Interviewer: This site on ribosome-binding factor A, from an Acidobacteriota bacterium, mixes greasy side chains, charges and exposed backbone. How does a minibinder cover the grease without stranding polar groups away from water?

The target is MVQFRRERLGDQLRVEIADLIQQAVRDPRVGFVTVTEVRMSPDLKHARVYVSILGDEEQTAESFAALQGSRGFLKSQIGHRLKLRYVPQLRFVLDETLDKSARIESLLKETYGEK

The starting binder is NEEDELDKEYDVEIEIRLIPFEDGLYFVVLDLDVRRGKKKLRLTGSGNAKLTEEQKKKLEELGKEKKKKSMTLKEAIELYKDVEKEIYNILKEQ

Predicted complex (target, then binder):
């Protein structure tokens, strides 16, 4: 029973973190960001958020730093939405999946009952 | 012929949304939806910017191609990247 509750919480956090990144970051220095995946640690204390950022190396670094600066706001929003005692630490990771064909297939998901 | 998932044809939709949140400030959202049977891929990119009327018009024109299309997964990702780059170039105009 405890195992299933932790697994459900991990999936829920993944969804909420992805939504917040896409809807709530208003700092224009962040630039144009695509979230490709959110992975939770097994203990649910850490969340790796994979992002692709459009721009050259300097623009990407500036956008990534600004996104990192939004972590406090994002964690606060996660805590309020999910009413968590312990909000996972967010770790942003630059993801080159959109640039690598071998990894693009890993983005495909399978759905039950969806048309 | 045995094709991997990159070579199969998918139903592809792409959309640009402009969502105002303050005077002249918008969330610019790019959505790609790729589907074939039970397989799907959705990519969403976003940024925010103050838009001039010219930039708003350019983004709206770019977004008019919301038709469902058939293409390979590789072509869909290239389309996403091409549209993303055009959005970025429009946002840089000042």
């Amino acid at each position: 029973m405890v195992q299933f509750r932790r697994e459900r919480l991990g999936d829920q956090l993944r969804v909420e973190i992805a939504d917040l990144i896409q809807q709530a970051v208003r700092d224009p220095r962040v630039g144009f960001v695509t979230v490709t995946e959110v992975r939770m640690s097994p203990d649910l204390k850490h969340a790796r958020v994979y992002v692709s950022i459009l721009g050259d190396e300097e623009q990407t670094a500036e956008s990534f730093a600004a996104l990192q600066g939004s972590r406090g706001f994002l964690k606060s929003q996660i805590g309020h939405r999910l009413k968590l005692r312990y909000v996972p630490q967010l770790r942003f990771v630059l993801d080159e999946t959109l640039d690598k064909s071998a990894r693009i297939e890993s983005l495909l998901k399978e759905t039950y009952g969806e048309k | 012929n045995e094709e991997d998932e990159l070579d199969k044809e998918y139903d592809v939709e792409i959309e640009i949304r402009l969502i105002p949140f303050e005077d002249g400030l918008y969330f610019v959202v790019l959505d790609l939806d790729v589907r074939r049977g039970k397989k799907k891929l959705r990519l969403t990119g976003s940024g925010n910017a103050k838009l001039t009327e010219e930039q708003k018009k350019k983004l709206e024109e770019l977004g008019k191609e919301k038709k469902k299309k058939s293409m390979t997964l590789k072509e869909a990702i290239e389309l996403y990247k091409d549209v993303e780059k055009e959005i970025y170039n429009i946002l840089k105009e000042q």

Designer: It has to balance packing against polar pairing. All structures and outcomes here are computed, with nothing measured experimentally. Each design is compared with the reference, the best so far.

Interviewer: Take Y80L+E84V, in the binder's second helix. Both old residues hydrogen-bond to target T34; Y80 also touches target L98, and E84 target F32 and L54.

Designer: Predicted binding is far weaker, with no reliable pose. Losing both partners of the threonine may matter, but the replacements aren't separated.

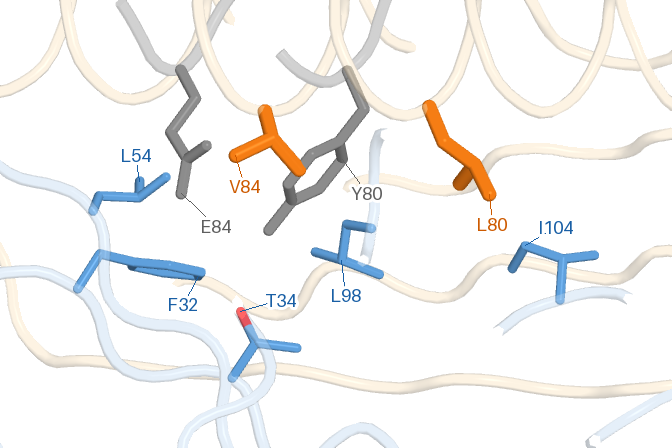
Y80L+E84V near target F32, T34 and L54, with old side chains gray, new ones orange and target residues blue. Each close-up shows one of several predicted models, with close polar atoms joined by dashes; only those that persist from model to model count as bonds in the text.

Interviewer: And E84S alone, at that same spot?

Designer: It is computed to be favorable and becomes the reference. Serine keeps only target F32, while binder E22 gains a salt bridge to target R26. Glutamate may cost more to shield from water than its hydrogen bond repays.

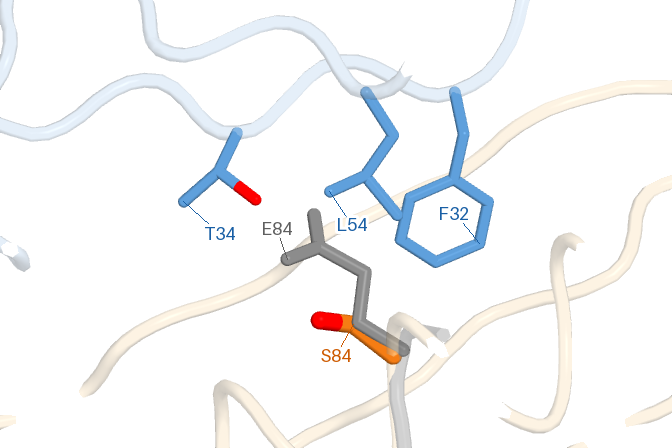
E84S with target F32, T34 and L54.

Interviewer: What about I19L, in the first strand, where isoleucine has no steady target contact?

Designer: Predicted binding is essentially unchanged. Leucine only grazes target Q22, so its shape probably matters little.

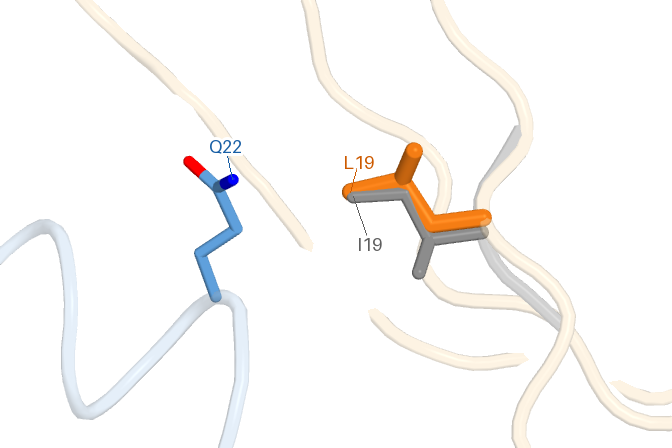
I19L with target Q22.

Interviewer: S46R alters a third-strand serine that touches target Q22 and pairs backbones with target V33.

Designer: It is predicted to destabilize the complex. Arginine keeps the pairing, reaches target A18 and D19, and hydrogen-bonds to Q22, but binder F27 loses target Q23. Fitting in a long, charged chain may outweigh the added contacts.

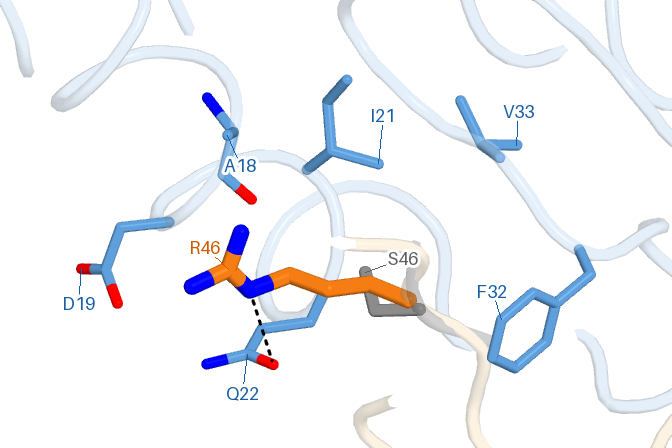
S46R with target A18, D19, Q22 and V33.

Interviewer: How about N48E+Y88W? N48, in the third strand, skims the target's V25–G31 loop; helical Y88 rests on target L54 and G55.

Designer: The pair is computed to be strongly unfavorable, and the pose becomes uncertain. Glutamate might repel target D27, or tryptophan might be too bulky.

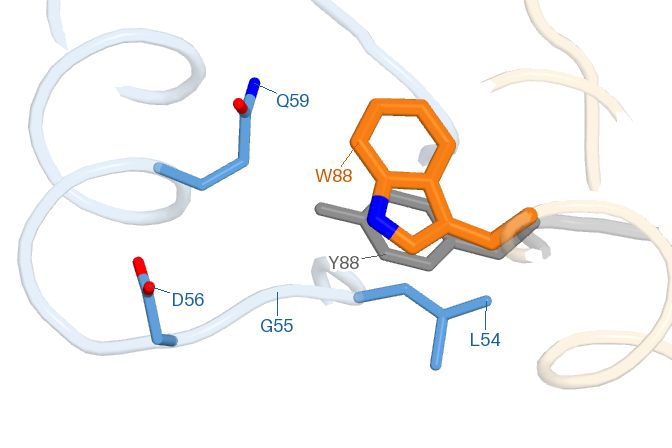
Y88W with target L54, G55 and Q59.

Interviewer: K38N changes a loop lysine that touches target Y112 and hydrogen-bonds to target T111 through its backbone.

Designer: The computed effect is neutral. Asparagine loses Y112 but keeps the backbone bonds, which need no particular side chain.

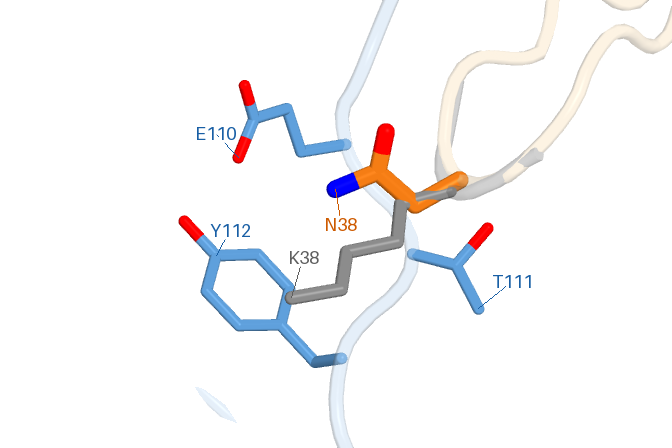
K38N with target T111 and Y112.

Interviewer: E22D shortens the loop residue that forms the salt bridge with target R26.

Designer: Predicted binding holds level. The bridge disappears, suggesting it is worth little, as is common for charges surrounded by water.

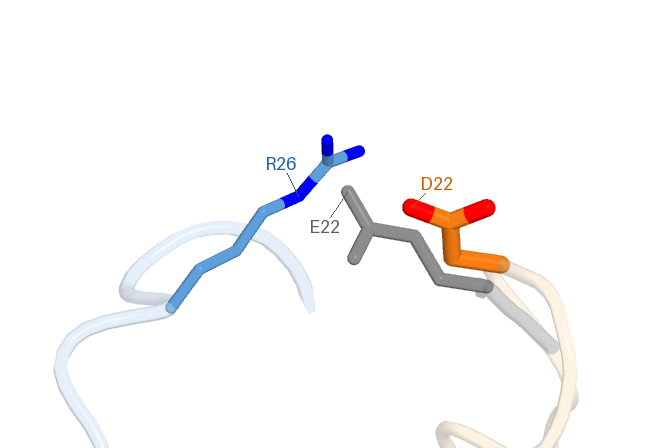
E22D with target R26.

Interviewer: And I77V, where the second helix lies against target L98 and I104?

Designer: Little changes in the prediction. Valine retains I104 alone, so this position's reach to L98 looks dispensable.

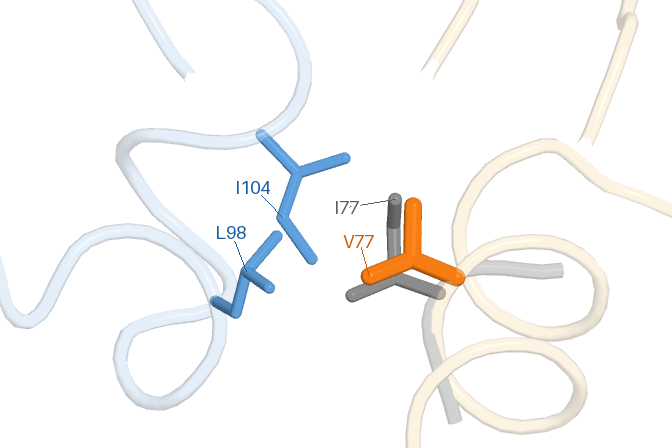
I77V with target L98 and I104.

Interviewer: Consider L6Q+L30M+I77E. Loop residue L6 touches target S101 and I104, second-strand L30 meets target F32, and I77 covers target L98 and I104.

Designer: Predicted binding is weaker. Q6 hydrogen-bonds to target E105, M30 keeps F32, and E77 still touches I104. Making that greasy patch's partners polar plausibly hurts, though no replacement is isolated.

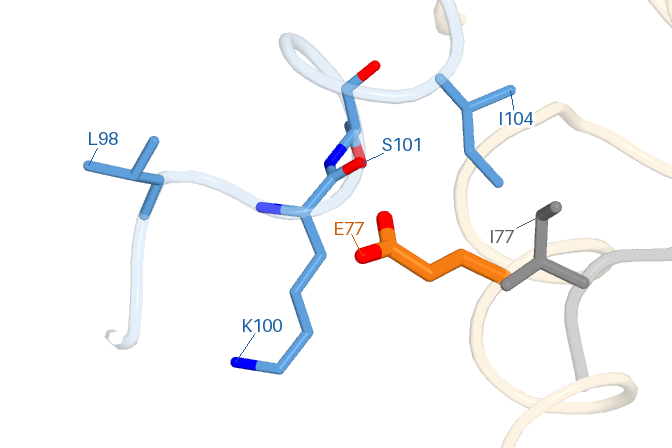
I77E with target L98 and I104.

Interviewer: What of L43I+N48S, in the third strand? L43 brushes target T34, T36, L98 and L107, and N48 the loop around target D27.

Designer: Together they are computed to be neutral. Isoleucine stays lightly in touch with T34 and L98, and serine hydrogen-bonds to D27's backbone, while binder E22 loses its salt bridge. Both replacements are conservative, which may explain the tolerance.

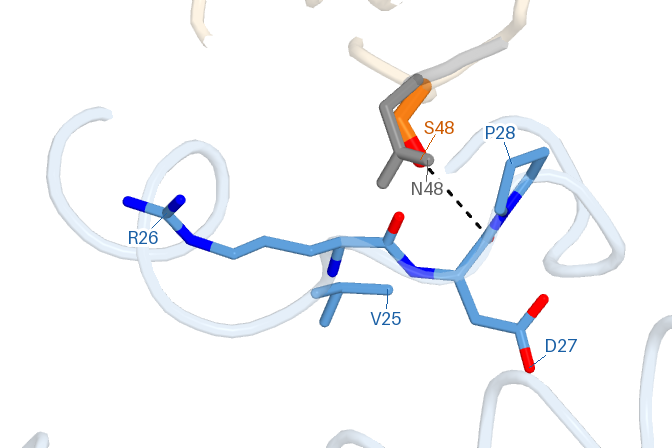
N48S with target V25, R26, D27 and P28.

Interviewer: G45A adds a methyl where that strand passes lightly over target F32, V33 and T34.

Designer: That is computed to be unfavorable. Alanine presses on F32 and T34, while binder I77 and Y80 lose target L98. The methyl may wedge the surfaces apart.

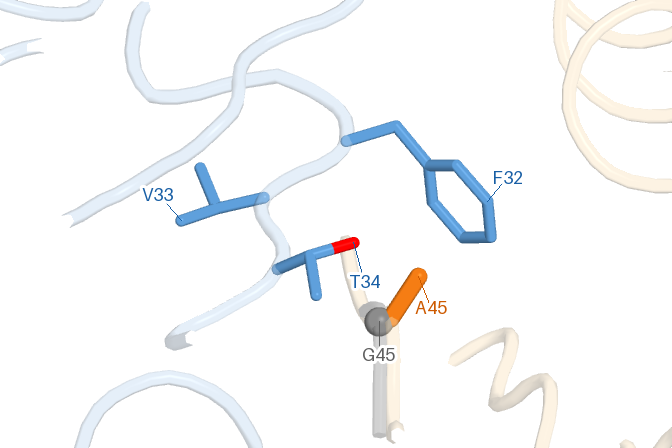
G45A with target F32, V33 and T34.

Interviewer: And G45D, at the same glycine?

Designer: Predicted binding is much weaker, and no dependable pose emerges. Aspartate presumably adds a buried charge to the crowding.

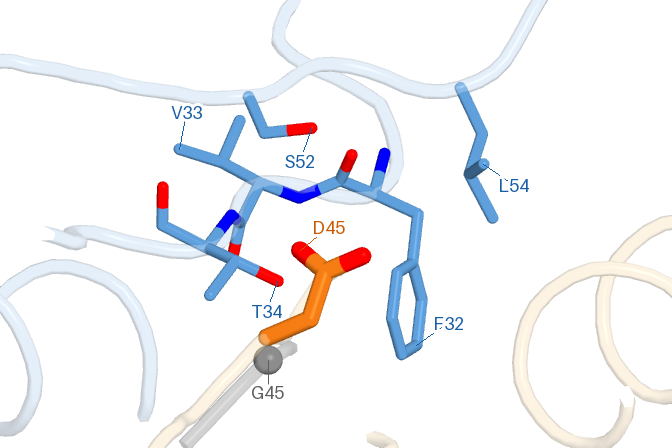
G45D laid onto the reference pose, with target F32, V33 and T34.

Interviewer: Take L25Y+F27P+S46I. In the second strand, L25 has no steady contact and F27 touches target Q22 and Q23; S46 meets target Q22 and V33.

Designer: The combination is predicted to stabilize the complex and becomes the reference. Y25 reaches target P28, P27 and I46 touch Q22, and the V33 pairing persists. Binder T44 gains a backbone bond to target V35. Isoleucine favors strands and may help extend the pairing, but credit belongs to the set.

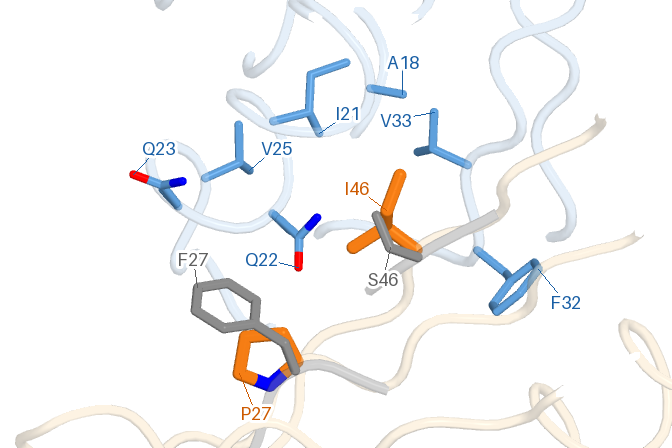
S46I and F27P with target Q22, Q23 and V33.

Interviewer: What about D4S+N48Y? D4, in a loop, has no steady contact; N48 now hydrogen-bonds to target V25's backbone.

Designer: Predicted binding is stronger, so both carry forward. S4 hydrogen-bonds to target E105, and Y48 lies across target R26, D27 and P28. Removing an acid near E105 could help, as could covering the loop with a ring.

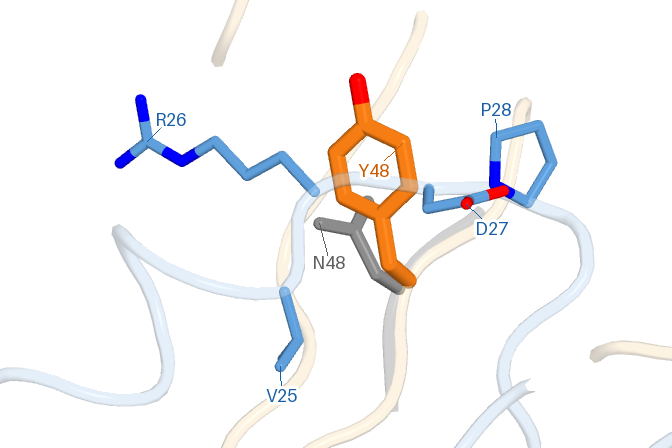
N48Y with target V25, R26, D27 and P28.

Interviewer: K38E+Y48Q+K81E alters the residue backbone-paired with target T111, that same tyrosine, and a helical lysine that touches target L98 and forms a salt bridge with target D99.

Designer: It is predicted to destabilize the complex greatly. E38 merely grazes target Y112, Q48 bonds to target V25's backbone and touches R26, and E81 shifts to target K100. Binder K40 also loses its pairing with target K109. Charge reversal and lost ring packing are both plausible causes.

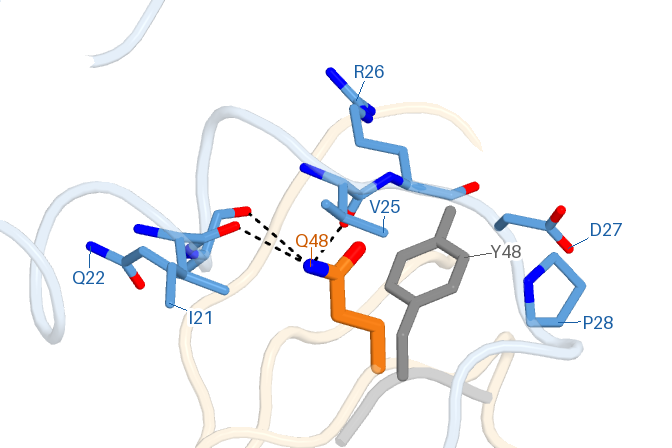
Y48Q with target V25, R26, D27 and P28.

Interviewer: And I19Y+L30P+K81E? I19 now touches target Q22, L30 rests on target F32, and K81 pairs with target D99.

Designer: Predicted binding is far weaker, with no trustworthy pose. Proline could disrupt the second strand, and glutamate could repel D99, but the effects are entangled.

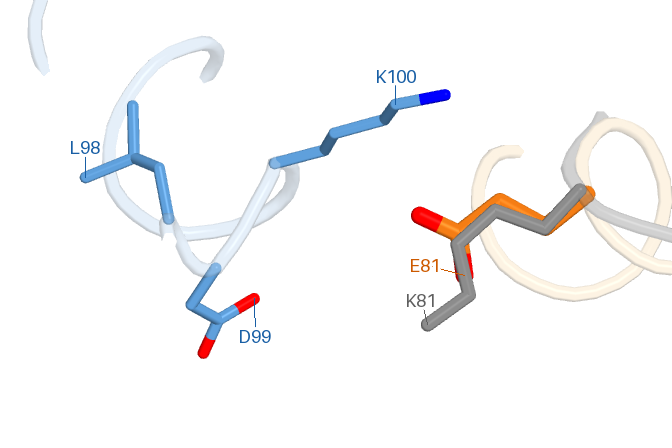
K81E with target L98, D99 and K100.

Interviewer: G47A changes a third-strand glycine in slight contact with target G31 and F32.

Designer: The replacement is computed to be unfavorable. Alanine contacts F32 while binder Y88 loses it, so the methyl probably intrudes on existing packing.

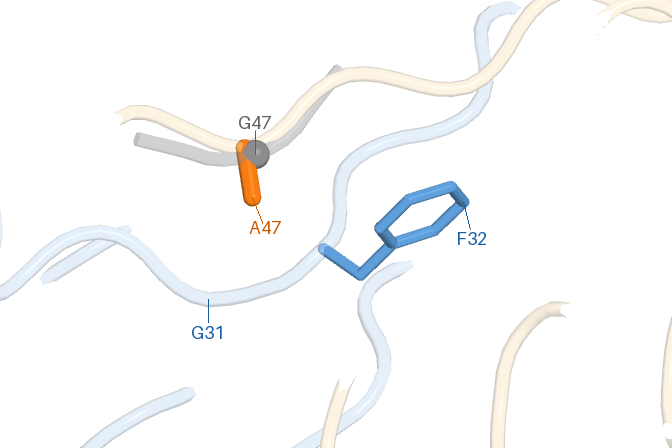
G47A with target G31 and F32.

Interviewer: What about P27L+L43D? P27 skims target Q22 and R26; L43 now sits against target T34 and T36.

Designer: Predicted binding is much weaker, and the pose is unresolved. Burying aspartate is a likely cause, though the replacement of proline may contribute.

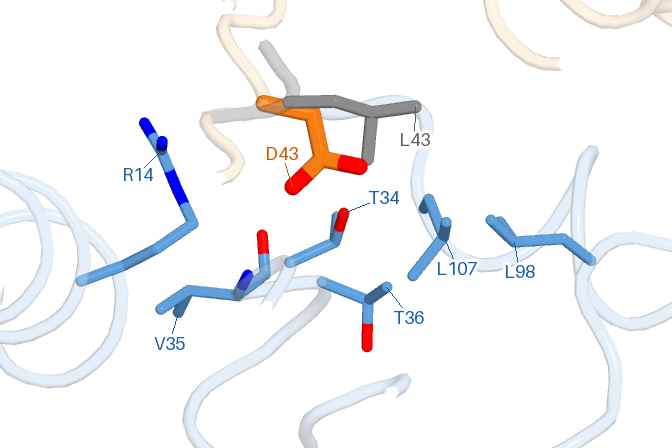
L43D laid onto the reference pose, with target T34, T36, L98 and L107.

Interviewer: Which design comes out best?

Designer: The one carrying D4S+L25Y+F27P+S46I+N48Y+E84S, with a confidently modelled interface and predicted binding far stronger than at the start.

Its sequence is NEESELDKEYDVEIEIRLIPFEDGYYPVVLDLDVRRGKKKLRLTGIGYAKLTEEQKKKLEELGKEKKKKSMTLKEAIELYKDVSKEIYNILKEQ

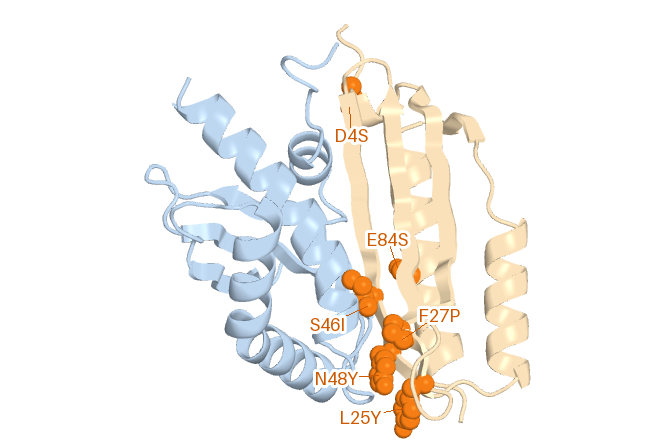
The final complex, with the target pale blue, the binder pale orange and side chains that differ from the start as orange spheres.

Interviewer: So what does this target want from a binder?

Designer: The predictions favor a strand pairing with target V33 and V35 through binder positions 46 and 44, with glycine at 45 and 47 leaving room for target F32. Binder L30, I87, Y88 and a small serine at 84 surround that ring, while Y80 hydrogen-bonds to target T34.

They also favor nonpolar side chains at binder 6, 43 and 77, and lysine at 81 beside target D99. Isoleucine at 46, proline at 27, serine at 4, and tyrosines at 25 and 48 against target P28 belong too. All these preferences rest on combined replacements.

What they disfavor is arginine at 46, added bulk at either glycine and, less certainly, acids at 43, 48, 77 or 81. Extra contacts appear to help only where there is room for them.